# Fitting a nanobody to an acidic site on a bacterial thioesterase family protein

This site on a bacterial thioesterase family protein mixes acidic side chains with hydrophobic ones across helices and neighbouring loops. A binder has to cover the nonpolar surface while leaving the carboxylates either solvated or paired with polar partners.

Target sequence: MNRIEAIKNNPSIDVETVIELIDTLYDYHPVDFKNGEVSNAAGTNDITCKLFAFAKLNDFTQEQTLACFGHYYQDVLNTPDADDHQNIRNFMQHSWGGVSFSGTALTEK

Starting nanobody (VHH): EVQLVESGGGLVQAGGSLRLSCAASGSISNSFEMRWYRQAPGKQRELVASIFRNGRTNYVDSVKGRFTISRDNAENTLYLQMNSLKPEDTAVYYCWDLKGIETNTKYWGQGTQVTVSS

Folding the sequences together gives this model.
Amino acid sequence: MNRIEAIKNNPSIDVETVIELIDTLYDYHPVDFKNGEVSNAAGTNDITCKLFAFAKLNDFTQEQTLACFGHYYQDVLNTPDADDHQNIRNFMQHSWGGVSFSGTALTEK
Amino acid sequence: EVQLVESGGGLVQAGGSLRLSCAASGSISNSFEMRWYRQAPGKQRELVASIFRNGRTNYVDSVKGRFTISRDNAENTLYLQMNSLKPEDTAVYYCWDLKGIETNTKYWGQGTQVTVSS
């Protein structure tokens, strides 16, 4: 089982481990991306951009993708009335149907 | 606002060692990732090593086994131990700090010169 499949199947992974793998496997190119009601200009939210691009490239489900945010996702679940982490909150509601990229964020090394 | 100040650079003979320090003006315990970069004259700035909040590290292949990145959250300091230095390690070395994951709250140091003579 390769490391990507290990992440897909690990609902307790931390975000640092996912980003470390992404940076090992890919070259990152900042791009604009939309996620539900959130518009993310290139270079303004690189961690989320990497994570969504990686998850989309590797056919992660909504739940598998949310799990990659680790404790940040748990924080969102525990604070339903807060307005932080708008990319996580929007992805919970709109899933992949609300996500679009202006270009290719990740290319294989 | 966080200020990062590198120190420990200098002139050293090939095969020698240096330890770089990056002192942060504020807490680094919640920094998502910290990095050392370097830039040689006429070249683009390149990643040397990184360390995540959870302690995981990465190194560029040319420094693996020779350089060690570490962080001391109590001292708010990032370190780079550089052993078996080569002339091609000559560069200005920069500290880099990424706070949180929400936005690109990134901070750069001013750099410290490392010169390795043959």

Every structure and every effect on binding described here is computed rather than measured. Numbering runs sequentially along each chain, not by an antibody scheme.

In the starting model, the binder's CDR1 and CDR2 meet the target stretch from D14 to D23, while CDR3 reaches target G43 through I47, Y72 and H85. Each variant is built on, and compared with, the baseline: the best design so far.

## 1. Position 56

The edit is R to I at position 56, in CDR2, and predicted affinity rises. The arginine packs against target T17 and forms a salt bridge with E20, but also sits near the positive target R3. Isoleucine rests against both T17 and E20, and binder I101 picks up a contact with target F69. Relief of charge repulsion may outweigh the lost salt bridge. I56 joins the baseline.

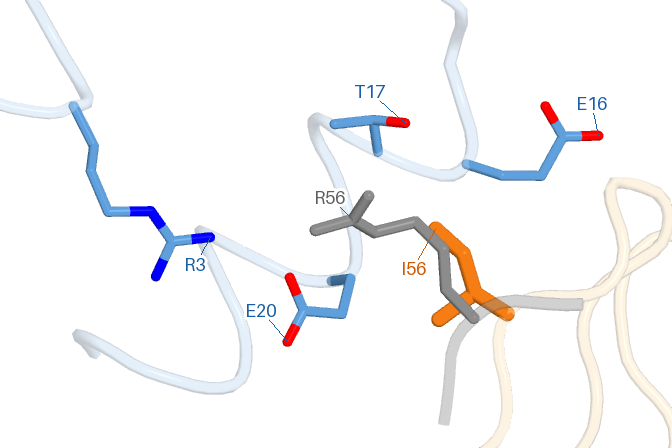
R to I at position 56, with the old side chain in gray, the new one in orange, and target R3, E16, T17 and E20 in blue. These views use one predicted model apiece and draw its polar contacts as dashes; the text counts only contacts that most of the models share.

## 2. Positions 53 and 54

With R to N at position 53 and N to V at position 54, computed binding goes down sharply. In the baseline CDR2, R53 hydrogen-bonds to target H71, while N54 hydrogen-bonds to target D14 and lies against E16. The variant cannot be placed reliably on the target. Loss of these polar contacts is a plausible cause, though the two edits cannot be separated here. Neither is kept.

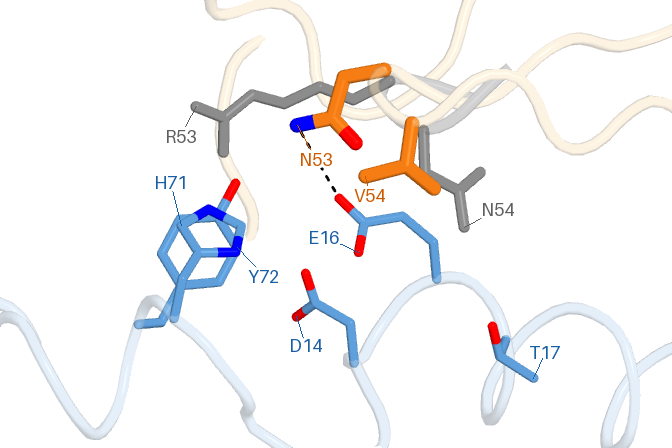
R to N at position 53 and N to V at position 54, with target D14, E16, T17, H71 and Y72.

## 3. Position 100

G to S at position 100, in CDR3, is predicted to strengthen binding. Neither residue holds a consistent contact with the target, and binder I101 loses touch with target F69, so the contacts do not explain the gain. Serine might restrict the loop's flexibility. S100 is carried forward with I56.

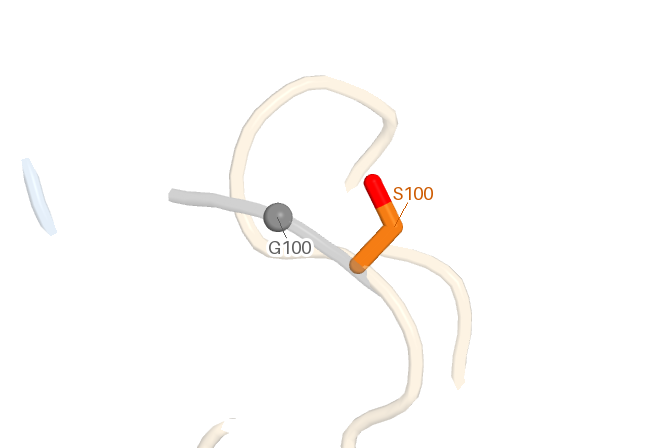
G to S at position 100, with no target residue near enough to draw.

## 4. Position 104

Predicted affinity falls with N to S at position 104. This CDR3 asparagine hydrogen-bonds to target D46 and the backbone of G43, and nestles against T44 and N45. Serine only grazes T44, probably because it is too short to span the same partners. A new hydrogen bond from binder K106 to the G43 backbone does not appear to compensate. The baseline stands.

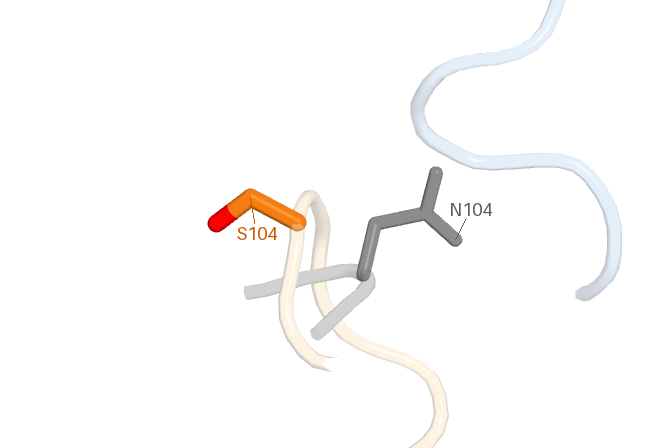
N to S at position 104, with the old binder laid onto the new pose and no target residue within drawing range.

## 5. Position 106

After K to A at position 106, computed binding goes down. The CDR3 lysine forms a salt bridge with target D46, whereas alanine makes no lasting contact. Binder T103 gains contacts with target T44 and D46, but binder L98 comes away from target I47. The missing charge pair is the simplest explanation, and K106 stays.

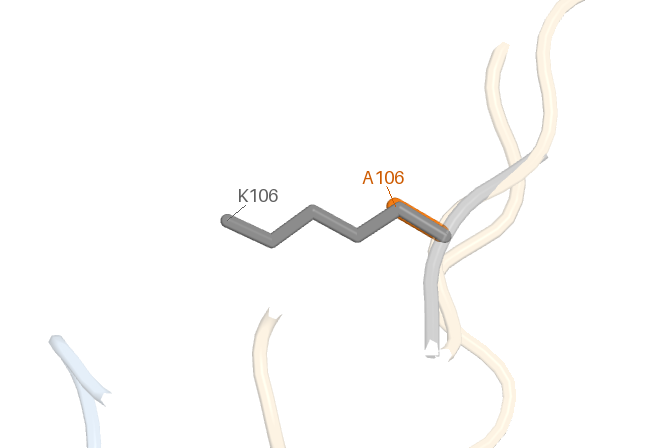
K to A at position 106, with the old binder laid onto the new pose and no target residue close enough to show.

## 6. Position 99

K to P at position 99 is predicted to weaken binding. Neither residue engages the target steadily, yet binder N104 loses its hydrogen bond to target D46. Proline constrains the backbone and may shift CDR3 enough to disturb that bond. The edit is dropped.

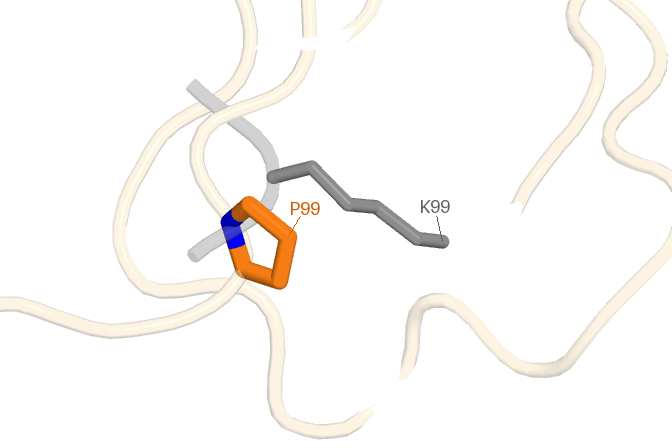
K to P at position 99, with no target residue near enough to draw.

## 7. Position 32

With F to Y at position 32, in CDR1, predicted affinity falls steeply. The phenylalanine sits among target V15, E16, I19 and I47, a largely hydrophobic patch. The tyrosine variant yields no dependable complex, suggesting that the added hydroxyl lacks room or a polar partner. F32 remains.

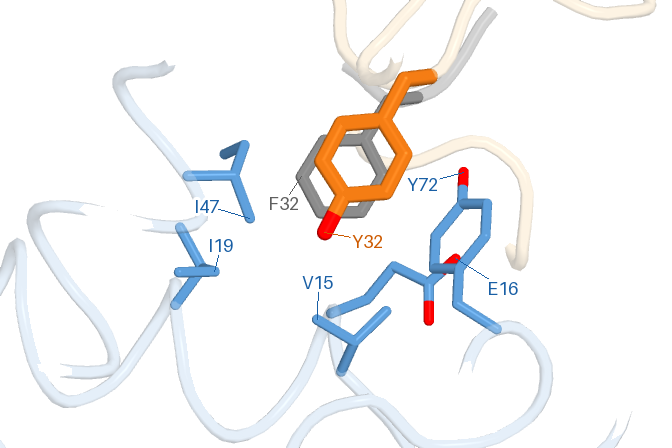
F to Y at position 32, with target V15, E16, I19, I47 and Y72.

## 8. Position 53

The edit is R to T at position 53, and computed binding goes far down. In the current baseline, the arginine forms a salt bridge with target E16 and a hydrogen bond with H71. With threonine, the binder's placement becomes uncertain. A short, neutral side chain probably cannot replace arginine's reach and charge, and R53 is retained.

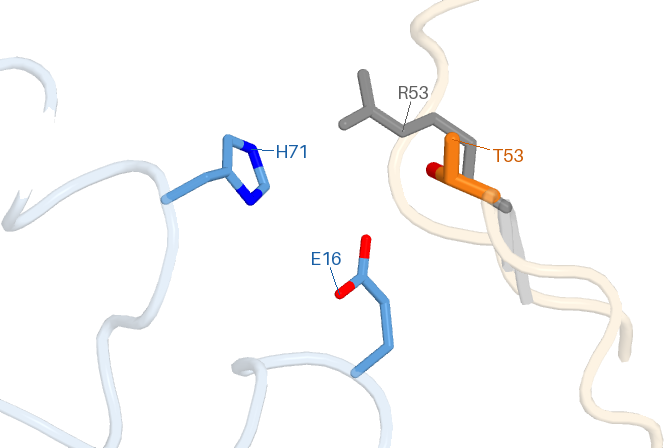
R to T at position 53, with target E16 and H71.

## 9. Position 104

N to A at position 104 is predicted to weaken binding greatly. Alanine still touches target T44 and makes a backbone-to-backbone hydrogen bond with it, but the bonds to G43 and D46 disappear. The penalty exceeds that of serine, consistent with a need for polarity beside this target loop. The baseline is unchanged.

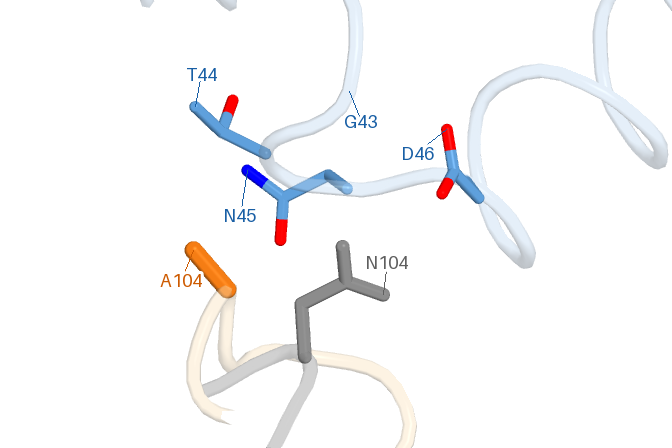
N to A at position 104, with target G43, T44, N45 and D46.

## 10. Positions 29 and 104

This variant combines S to A at position 29 with N to S at position 104, and predicted affinity falls. Position 29, in CDR1, has no persistent target contact before or after. S104 lies against target T44 but lacks asparagine's hydrogen bonds. The result resembles that of S104 alone, with no sign of rescue by A29. Both edits are set aside.

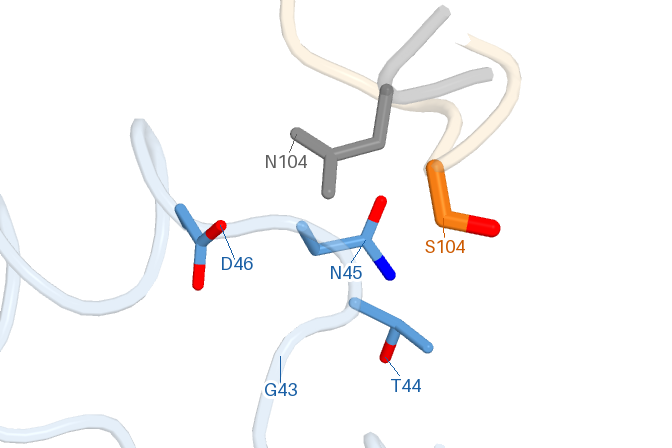
N to S at position 104, with target G43, T44, N45 and D46.

## 11. Position 32

Computed binding goes down sharply with F to G at position 32. Glycine removes the ring that covers target V15, E16, I19 and I47, and no reliable binding arrangement emerges. Lost hydrophobic packing is the likely cause, perhaps compounded by a looser CDR1. The baseline keeps F32.

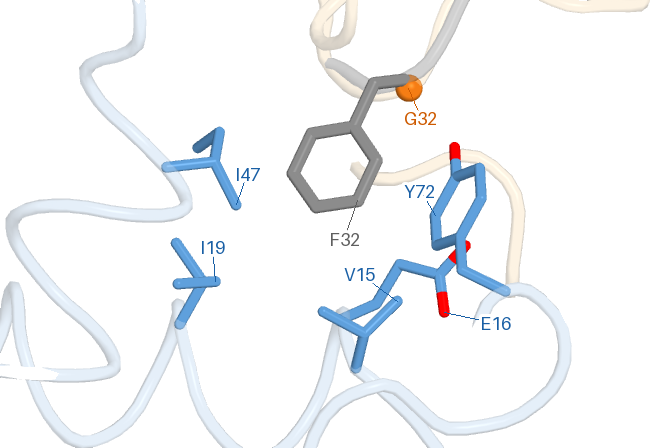
F to G at position 32, with the variant laid onto the earlier design's pose beside target V15, E16, I19, I47 and Y72.

## 12. Positions 103 and 104

Together, T to S at position 103 and N to S at position 104 are predicted to weaken binding. Unlike the threonine, S103 engages target T44, packing against it and hydrogen-bonding to its backbone. However, S104 holds none of asparagine's contacts, binder K106 loses its salt bridge with target D46, and binder I56 leaves target T17. The new contact seems too little to offset these losses, and the pair is discarded.

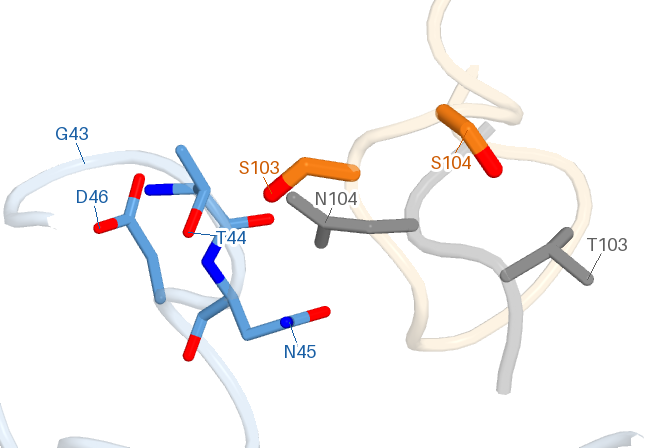
T to S at position 103 and N to S at position 104, with the old binder laid onto the new pose beside target G43 through D46.

## 13. Position 104

With N to H at position 104, predicted affinity falls a long way. The modelled complex is too uncertain to show what replaces the bonds to target G43 and D46. Histidine can form hydrogen bonds, but its ring may be too bulky here, so polarity alone appears insufficient. N104 stays.

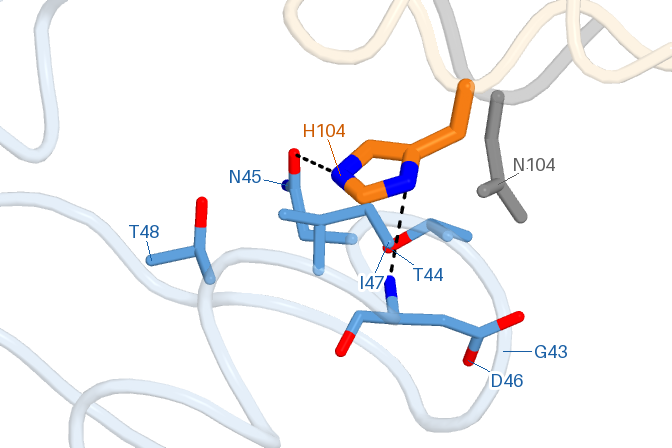
N to H at position 104, with target G43 through T48.

## 14. Position 54

N to Y at position 54 sends computed binding sharply down. The compact asparagine hydrogen-bonds to target D14 and touches E16, while the tyrosine variant finds no convincing placement. A large ring may crowd this spot and forfeit the D14 bond. The edit is not kept.

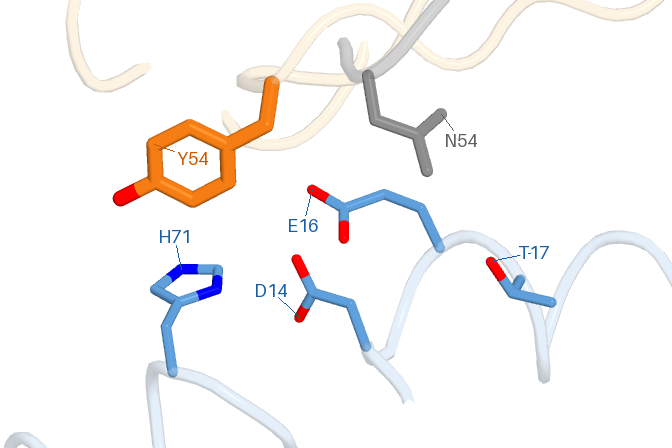
N to Y at position 54, with target D14, E16, T17 and H71.

## 15. Positions 52 and 98

With F to Y at position 52 and L to F at position 98, predicted affinity rises markedly. In CDR2, Y52 keeps the packing against target E16 and E20, gives up I19, and adds a hydrogen bond to D23. In CDR3, F98 contacts target I47, as leucine does.

Nearby, binder N58 gains hydrogen bonds to target E20 and T24, and binder R53 switches its hydrogen bond from target H71 to Y72. Binder E102 loses its bond to the target H85 backbone. A hydroxyl suits the acidic helix, and a larger ring may cover I47 better, but neither edit is tested alone. Both enter the baseline.

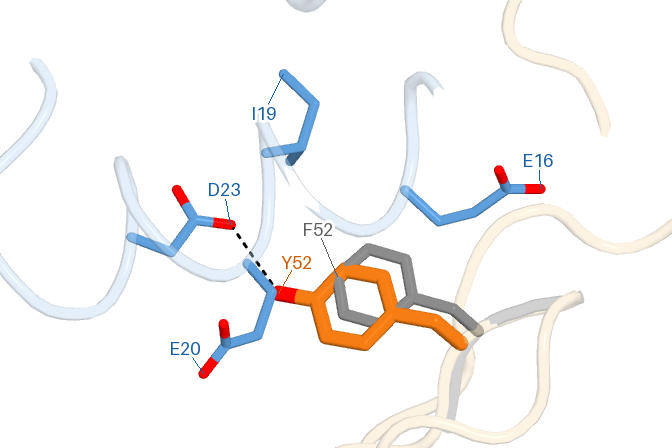
F to Y at position 52, with target E16, I19, E20 and D23.

## 16. Position 32

F to W at position 32 is predicted to weaken binding severely. Phenylalanine still fits against target V15, E16, I19 and I47 in the new baseline, whereas the tryptophan variant has no trustworthy pose. The indole is probably too large for the space, and F32 is kept.

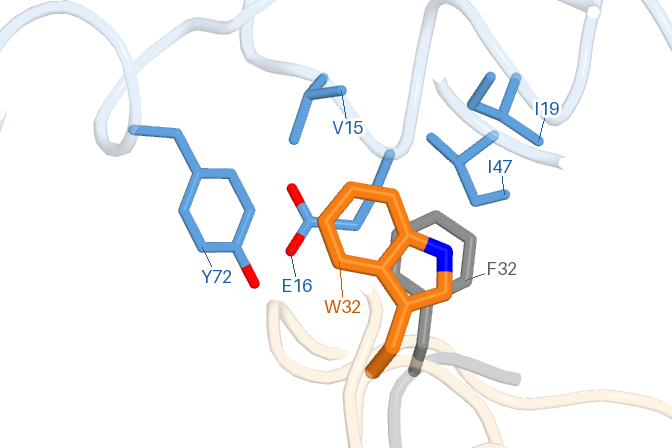
F to W at position 32, with target V15, E16, I19, I47 and Y72.

## 17. Position 32

F to Y at position 32 is now made alongside Y52 and F98, and computed binding goes down steeply. As in variant 7, phenylalanine's packing gives way to an unresolved complex. The hydrophobic patch apparently still disfavors a hydroxyl. The baseline holds.

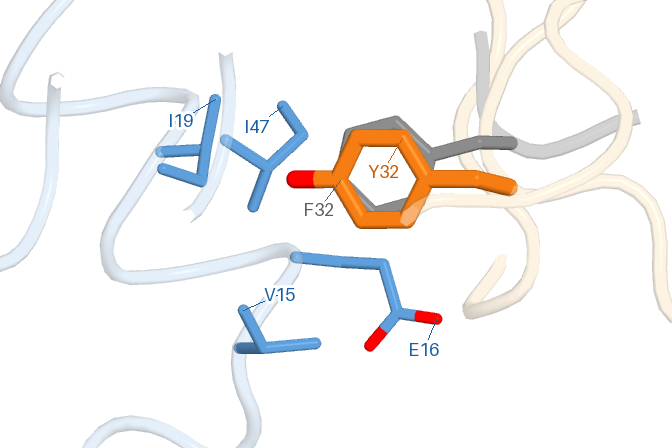
F to Y at position 32, with target V15, E16, I19 and I47.

## The resulting design

The best design overall is variant 15, which carries Y52, I56, F98 and S100. Its predicted affinity is far above that of the start, and its interface is modelled with confidence.

Final sequence: EVQLVESGGGLVQAGGSLRLSCAASGSISNSFEMRWYRQAPGKQRELVASIYRNGITNYVDSVKGRFTISRDNAENTLYLQMNSLKPEDTAVYYCWDFKSIETNTKYWGQGTQVTVSS

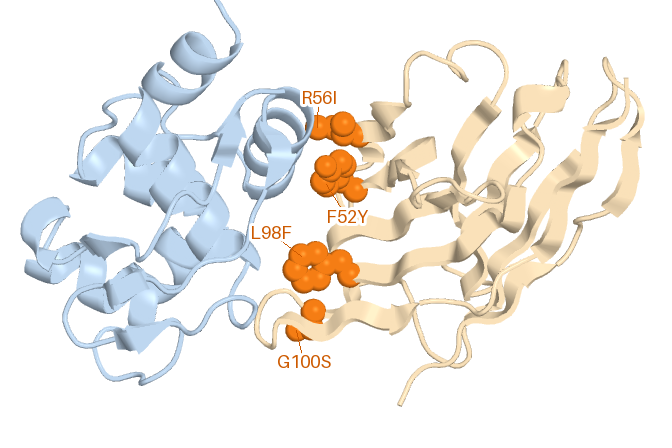
The whole final complex, with the target in pale blue, the binder in pale orange, and side chains that differ from the start as orange spheres.

## What this target wants from a binder

The predictions favor phenylalanine at binder position 32, against target V15, I19 and I47. Glycine, tyrosine and tryptophan all carry large predicted penalties there.

Along the acidic helix, they favor arginine at binder position 53 for target E16, and a compact hydrogen-bonding asparagine at 54 for target D14. Positive charge does not help everywhere: at binder position 56, near target R3, isoleucine is preferred to arginine. Binder Y52 and F98 are favored as a pair, offering a hydroxyl to target D23 and a ring to target I47.

In CDR3, the predictions favor asparagine at 104 and lysine at 106, both engaging target D46, and serine over glycine at 100. They argue against proline at 99, a short neutral residue at 53, a bulky ring at 54, removing the charge at 106, and either shrinking or enlarging the side chain at 104.